Minibinder edits against 2-amino-4-hydroxy-6-hydroxymethyldihydropteridine pyrophosphokinase

Target, the enzyme from a Flavobacteriales bacterium: MVERLKGEIILALGSNLGNREENLSNSISLIGKKIGEVTKISKYFENDPVGFDSKNKFINLCIKVETTKKPLEILKELKSIEKSLGRIWTNKEYEDRPLDIDIILFNDFIMTSEDLIIPHPRYTSRPFVLVPMCGIGDYIDPKVFLTCKQLLK

Starting design, a 70-residue helical minibinder: ELLETGKRVVRRQVREQAEYGDLLTDTEEAVRKFEEQLEDNAPTFSEEEKAELVEVYRQAAEELKREAAQ

Co-folded model of the target and the binder:
Amino acid sequence: MVERLKGEIILALGSNLGNREENLSNSISLIGKKIGEVTKISKYFENDPVGFDSKNKFINLCIKVETTKKPLEILKELKSIEKSLGRIWTNKEYEDRPLDIDIILFNDFIMTSEDLIIPHPRYTSRPFVLVPMCGIGDYIDPKVFLTCKQLLK
Amino acid sequence: ELLETGKRVVRRQVREQAEYGDLLTDTEEAVRKFEEQLEDNAPTFSEEEKAELVEVYRQAAEELKREAAQ
């Protein structure tokens, strides 16, 4: 029997609708139950929305999760969690939502499929991801070979 | 020191590609794709450093292929 590889996944969570802190807390609890052990949780970062006109500010954070699940399995679970906490799927790419969860990194793995891109394709230009992410570790991006702190400069 | 960190990342990345990604059926194709990705995304490495990383990738991929054949 081949032993399963344990993965360390960095997730970025955001909420700008409803009780934002409660949405994030509930999502972390569900992630712990459905995906794997949450080993690090960053401080909150408050930010304006990116890419759409909204007066609602985001609260963002990053978490580190240890899991034996594969990336596409994790993506399915994350979408289920977003749905269970009231996300309404639309054709709009950016909108106000009670919960948004993105996969930022998964170990040193690189994936570029139509369903999932790892490292996340836009996180390196997003302080609302980098700041909380750097708060839980100085992770290296396996595609550009820069640490989180170097990316934040 | 960034180069040595990069070598460790590359070795791990090769094994993870085999575990979570597409099977490594053509080492030279995999190396070519890695070289292209490195050229596109890692401008902080010199040309000599990029060549070292490509060789680390190639050696790791060939080692993994030999292990799978046993």
């Amino acid at each position: 029997m081949v032993e399963r590889l344990k993965g360390e996944i960095i997730l970025a969570l955001g909420s700008n609708l409803g009780n934002r802190e409660e949405n994030l807390s509930n999502s972390i609890s569900l992630i712990g139950k459905k995906i794997g052990e949450v080993t690090k949780i960053s401080k909150y970062f408050e930010n304006d929305p990116v890419g759409f006109d909204s007066k609602n500010k985001f609260i963002n954070l990053c978490i580190k999760v240890e899991t034996t699940k594969k990336p596409l399995e994790i993506l399915k679970e994350l979408k289920s969690i977003e749905k269970s906490l009231g996300r309404i799927w639309t054709n709009k790419e950016y909108e106000d939502r009670p919960l948004d969860i993105d996969i930022i990194l998964f170990n040193d793995f690189i994936m570029t499929s139509e369903d999932l891109i790892i490292p996340h394709p836009r996180y390196t230009s997003r302080p609302f991801v980098l700041v909380p992410m750097c708060g839980i570790g100085d992770y290296i991006d396996p595609k550009v070979f820069l640490t989180c702190k170097q990316l934040l400069k | 020191e960034l180069l040595e960190t990069g070598k460790r990342v590359v070795r791990r990345q090769v094994r993870e590609q085999a575990e979570y990604g597409d099977l490594l059926t053509d080492t030279e194709e995999a190396v070519r794709k890695f070289e292209e990705q490195l050229e596109d995304n890692a401008p902080t490495f010199s040309e000599e450093e990029k060549a070292e990383l490509v060789e680390v990738y190639r050696q790791a991929a060939e080692e993994l292929k030999r292990e799978a054949a046993q």

The site consisted mostly of target loops: L5 near the N-terminus, the K70/P71 corner, the stretch from F106 to I110, and the stretch from I140 to F145. The binder laid helix 1 across it, with helix 2 and the following loop beside target K143 and F145. All structures and effects here were computed, and none was confirmed by experiment. Each mutant was made from the running best and compared with it.

The first edit was R to I at position 12 in helix 1, where the arginine hydrogen-bonded to target N107 and lay against N107 and D108. It was predicted to be deleterious. Isoleucine kept only the D108 contact, and new contacts from binder Q17 to target F109 and I110 apparently did not make up for the lost bond.

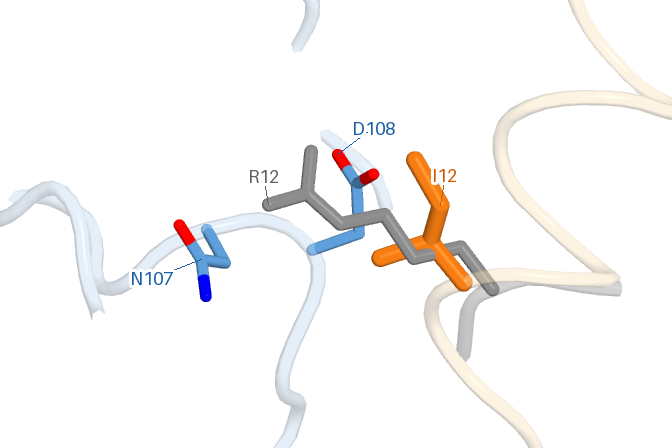
R to I at position 12 beside target N107 and D108, with the old side chain gray, the new one orange and target residues blue. Here and below, any dashes link polar atoms that lie close in one sampled model; the discussion ignores those that don't recur across predictions.

Binder Q13, in helix 1, hydrogen-bonded to the backbone of target D108 and P142 and touched D108 and I110. The mutant with Q to E at position 13 scored far below the running best. It could not be placed reliably on the target. Glutamate cannot donate hydrogen bonds as an amide does, and its charge may have clashed with D108.

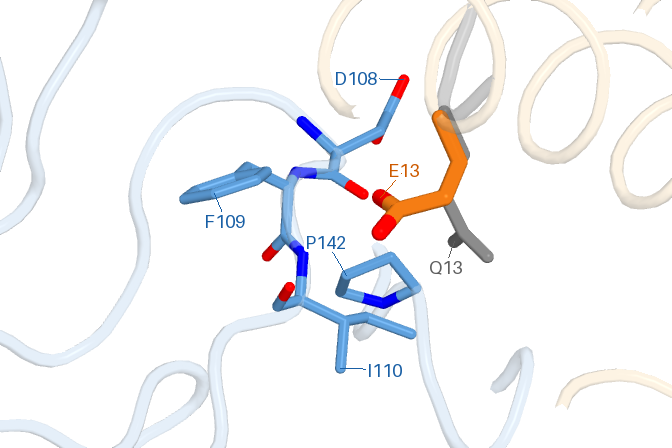
Q to E at position 13, laid onto the earlier design's pose, with target D108, F109, I110 and P142.

K to L at position 65 changed a helix 3 residue that had no lasting contact with the target. The edit was predicted to be neutral and was not kept. Leucine stayed clear of the target too, which probably explains the indifference.

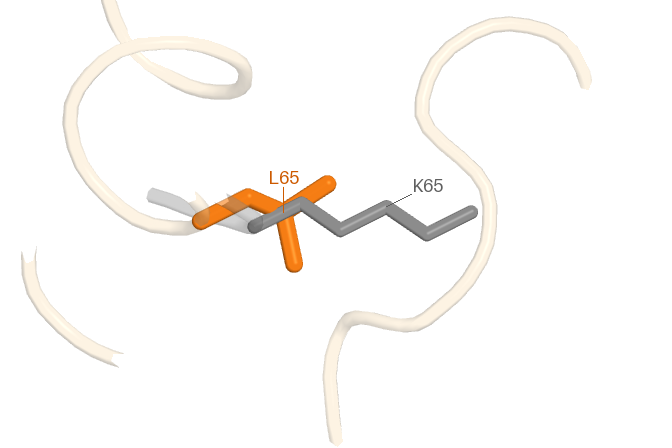
K to L at position 65, with no target residue near enough to be drawn.

A to N at position 42 replaced an alanine in the loop after helix 2 that only grazed target K143, V144 and F145. The calculation disfavored it. Asparagine bonded to the V144 backbone and the Q17 contacts appeared again, so the contacts did not explain the loss.

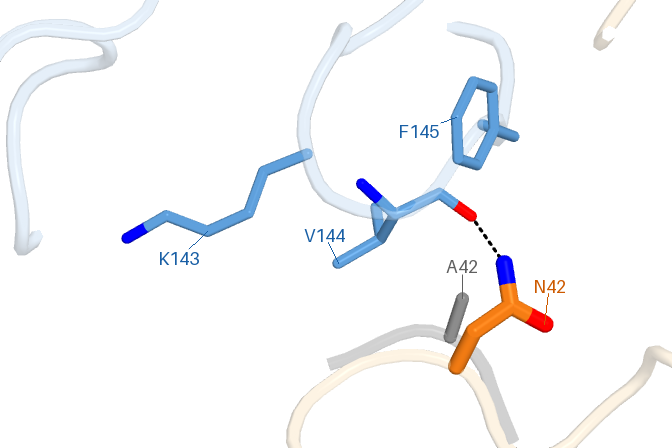
A to N at position 42, with target K143, V144 and F145.

Q to K at position 13 replaced the amide that bonded to the target backbone at D108 and P142. This was predicted to diminish binding sharply. Again no dependable pose emerged. With both charges faring badly, the position seemed to need an uncharged polar group.

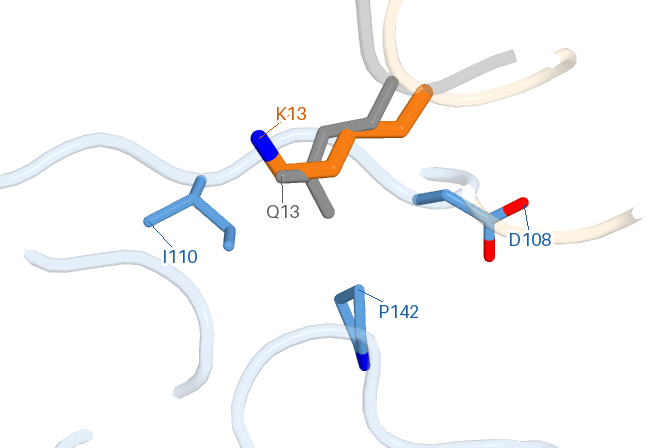
Q to K at position 13, with target D108, I110 and P142.

R to L at position 12 tried another aliphatic residue in place of the arginine that met target N107 and D108. The mutant scored below the running best. Leucine hardly reached D108 and, like isoleucine, lost the bond to N107, suggesting that length and a polar tip mattered here.

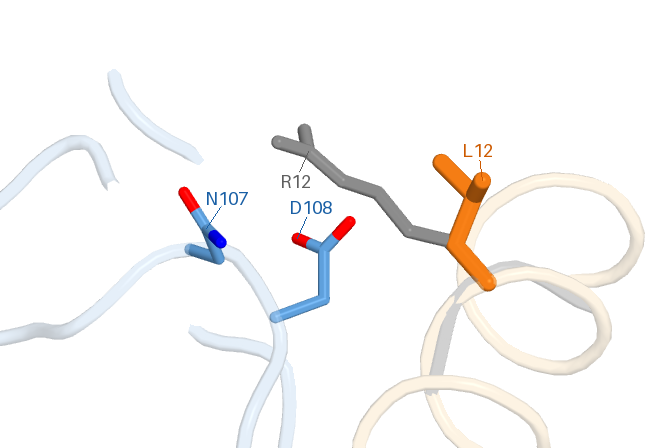
R to L at position 12, with target N107 and D108.

E to Y at position 19 altered a helix 1 residue that touched only target L5. It was predicted to be beneficial, and this mutant became the running best. Tyrosine rested on target R4 and L5 and hydrogen-bonded to the L5 backbone, while binder Q17 gained contact with F109 and a bond to the I110 backbone. Since the Q17 contacts had also appeared in disfavored mutants, the ring's wider coverage was the likelier cause.

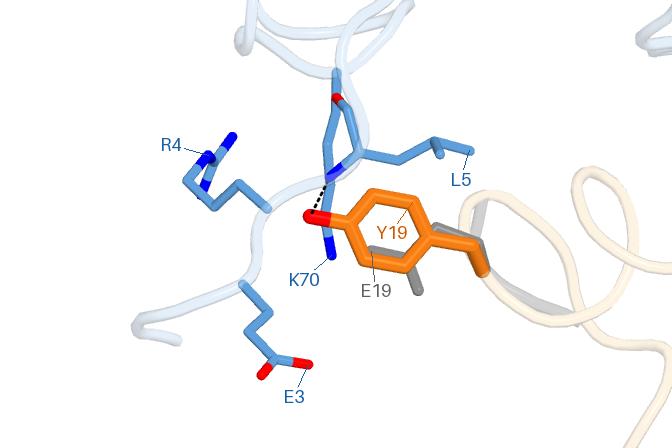
E to Y at position 19, with target E3, R4, L5 and K70.

Q to N at position 13 shortened the side chain that bridged target D108 and P142 and touched I110. The calculation found little difference, and glutamine stayed. Asparagine held on to D108 and its backbone but let go of P142 and I110, while binder A42 settled against target F145. A neutral amide bonded to the D108 backbone may have been the essential feature.

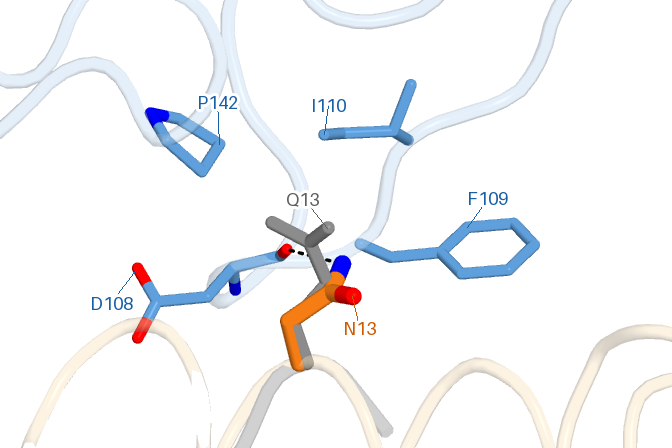
Q to N at position 13, with target D108, F109, I110 and P142.

Binder Y20, in helix 1, sat among target L5, K70, P71, F106 and F109. Y to F at position 20 was expected to hurt. Phenylalanine touched the same residues, so the contacts offered no explanation. The missing hydroxyl may have mattered: Y20 had bonded to the L5 backbone in the starting design, though not in the running best.

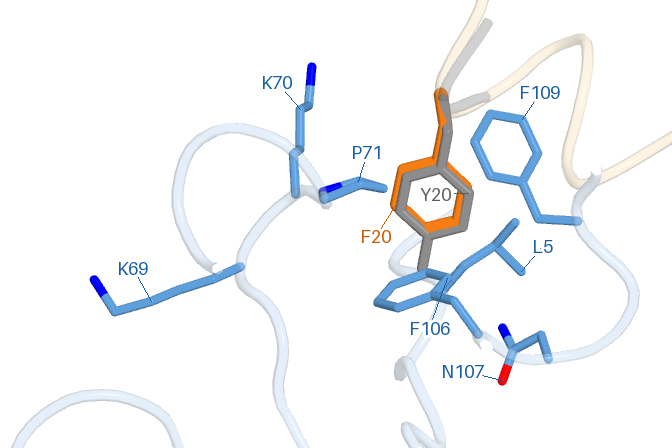
Y to F at position 20, with target L5, K69, K70, P71, F106, N107 and F109.

Y to K at position 19 replaced the ring that covered target R4 and L5 and bonded to the L5 backbone. The edit was predicted to be deleterious. Lysine touched only L5, as glutamate had, which suggested that a flexible charged chain of either sign covered this patch less well.

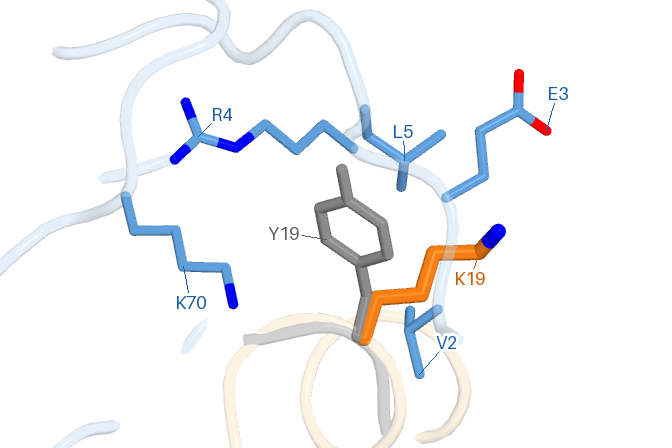
Y to K at position 19, with target V2, E3, R4, L5 and K70.

F to T at position 45 changed a binder loop residue that leaned on target F145. This mutant scored below the running best. Threonine made no stable contact, and binder R12 slipped off D108. Binder L2 and T5 reached target F145 and I140, respectively, but seemingly could not replace the aromatic pairing.

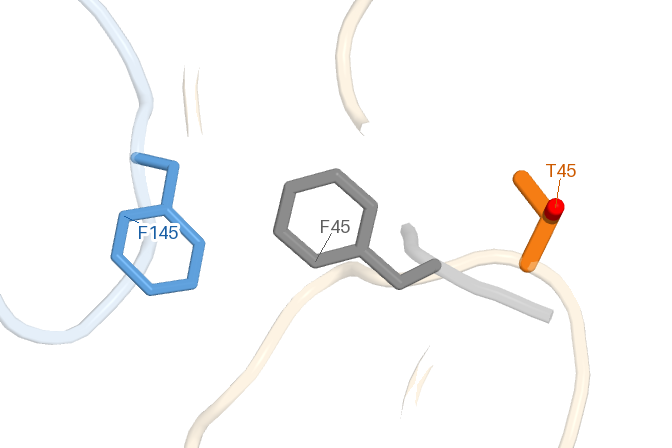
F to T at position 45, with target F145.

Binder V10 met target F145 from helix 1. V to A at position 10 was predicted to diminish binding. Alanine was probably too short, as it lost that contact. Elsewhere, binder R12 lost its contact with D108 and Y19 gained one with target K70.

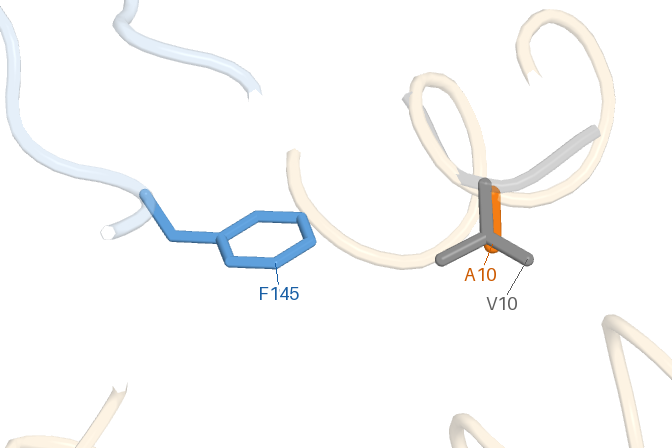
V to A at position 10, with target F145.

Q to F at position 37 put a ring on helix 2, where the glutamine now touched target I110. The calculation disfavored the edit. Phenylalanine reached both I110 and K143 and binder A42 met F145, but binder Q13 lost its contact with I110. The bulky ring may have crowded that neighbor.

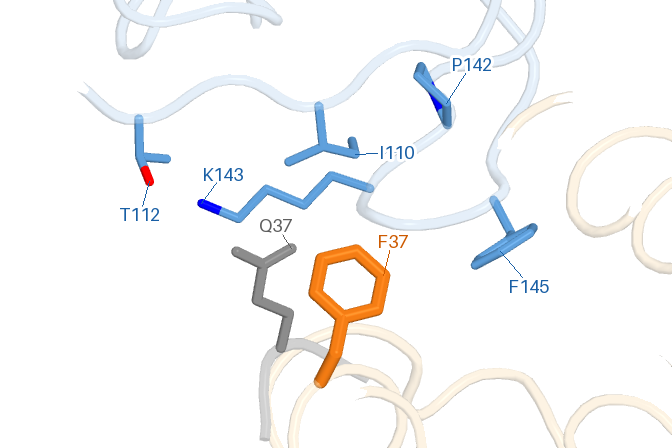
Q to F at position 37, with target I110, T112, P142, K143 and F145.

L to T at position 38 shrank a helix 2 residue that pressed on target F145. It was expected to hurt. Threonine fell out of contact, and although binder A42 and L53 now touched F145, the ring was probably less well enclosed without the leucine.

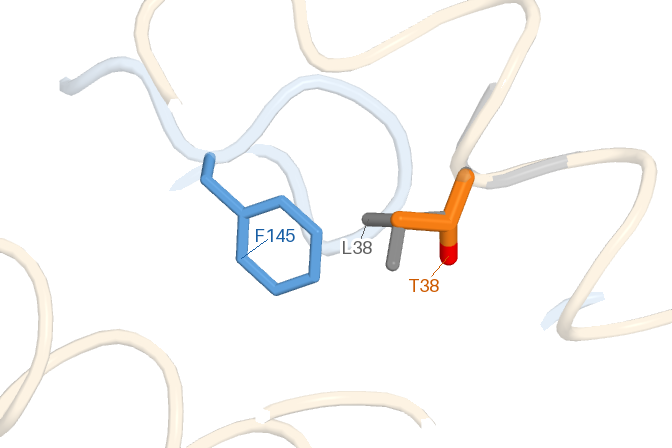
L to T at position 38, with target F145.

V to I at position 9 enlarged a helix 1 residue nestled among target D108, I140, P142 and F145. The edit was predicted to boost binding and was carried forward with Y19 in the new running best. Isoleucine kept the same partners, its extra carbon probably filling the space more snugly. Binder Y19 also gained target K70, and A42 came to rest on F145.

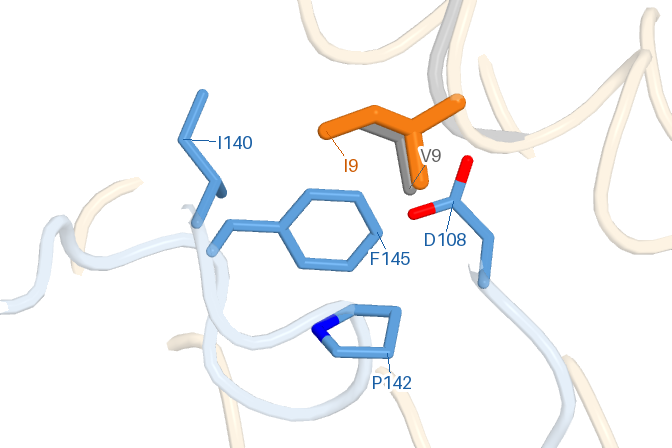
V to I at position 9, with target D108, I140, P142 and F145.

Binder E16, in helix 1, hydrogen-bonded to target N107 and to the backbone of D108 and F109, and lay against these residues despite the nearby negative charge of D108. E to I at position 16 was predicted to be strongly deleterious. Isoleucine touched target L5, F106, N107 and F109 but made no hydrogen bonds. Binder R12 traded its N107 bond for a salt bridge with D108, and Y19 lost K70. The carboxylate had probably anchored this loop.

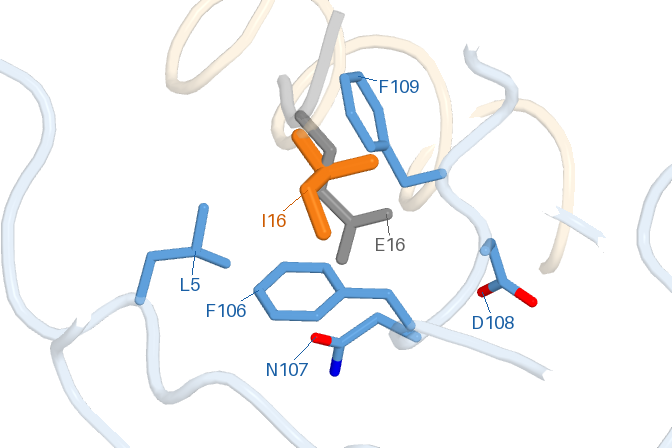
E to I at position 16, with target L5, F106, N107, D108 and F109.

A to N at position 42 was tried again, now with the alanine resting on target F145. The mutant scored far below the running best. Asparagine merely brushed V144 and F145, while binder R12 formed a salt bridge with D108. Both results suggested that a larger polar residue fitted poorly, perhaps more so once the alanine had a contact to lose.

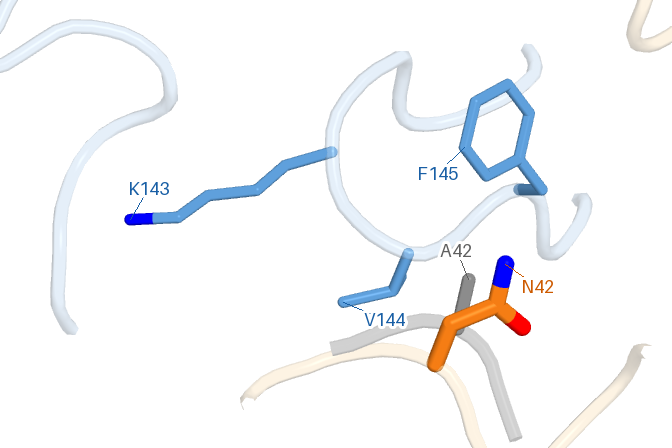
A to N at position 42 in the later design, with target K143, V144 and F145.

N to D at position 41 added a negative charge to a helix 2 residue that touched target K143. The calculation strongly disfavored it. Aspartate kept the contact and added a salt bridge with K143, so the contacts left the drop unexplained.

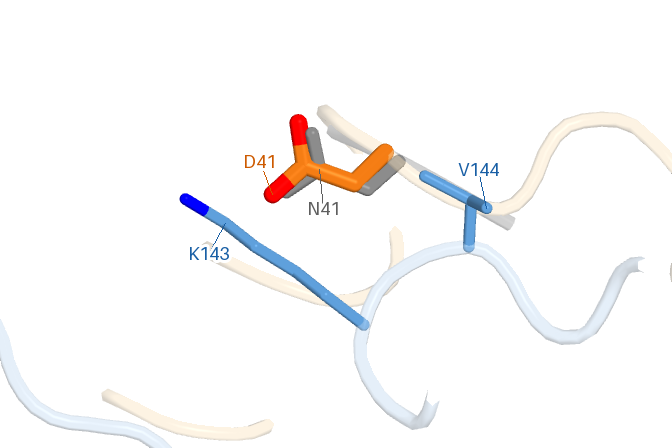
N to D at position 41, with target K143 and V144.

E to L at position 16 removed the carboxylate that bonded to the target loop from N107 to F109. It was expected to hurt badly. Leucine lay on target L5, D108 and F109 without hydrogen bonds. Binder R12 again switched from its N107 bond to a D108 salt bridge, and Y19 lost R4 and K70. As with isoleucine, nonpolar contact apparently could not replace the polar network.

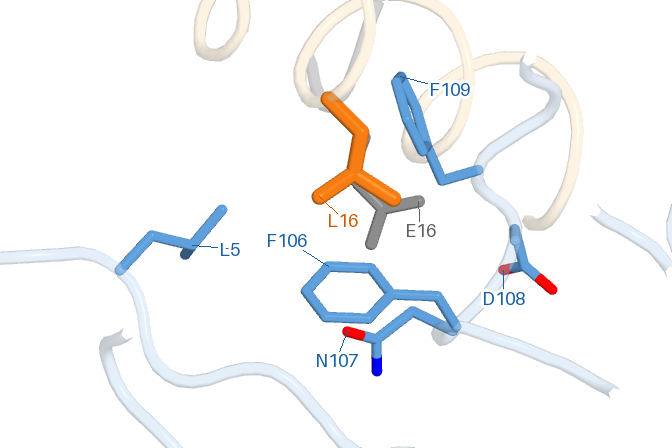
E to L at position 16, with target L5, F106, N107, D108 and F109.

The best design overall carried E to Y at position 19 and V to I at position 9. It scored far above the start, with a confidently predicted interface in which Y19 touched target E3, R4, L5 and K70 and now bonded to the E3 backbone.

Final design: ELLETGKRIVRRQVREQAYYGDLLTDTEEAVRKFEEQLEDNAPTFSEEEKAELVEVYRQAAEELKREAAQ

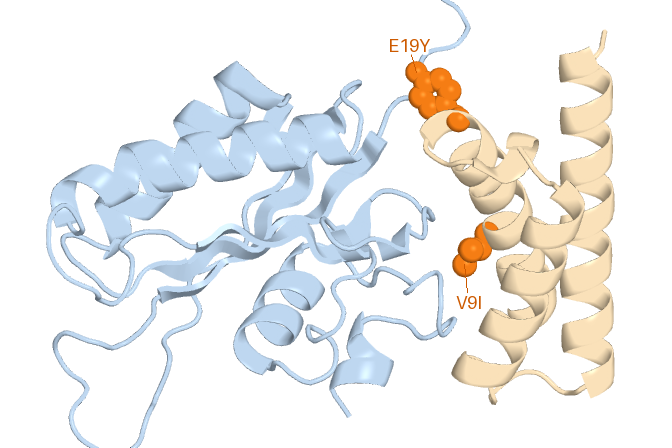
The whole final complex, with the target pale blue, the binder pale orange and the side chains that differ from the start as orange spheres.

The predictions favored a polar center on helix 1, facing the target loop from N107 to I110: arginine at binder position 12, a neutral amide at 13 and glutamate at 16. On one side, they favored nonpolar residues gathered around target F145, namely I9, V10, L38, a small A42 and F45. On the other, they favored tyrosines at 19 and 20, covering the target's N-terminal loop and the patch around P71 and F109.

The calculations argued against a charge at 13, aliphatic residues at 12 or 16, lysine at 19, loss of the hydroxyl at 20, and shrinking positions 10, 38 or 45. They also disfavored phenylalanine at 37, aspartate at 41 and asparagine at 42, even where these added a contact, salt bridge or hydrogen bond.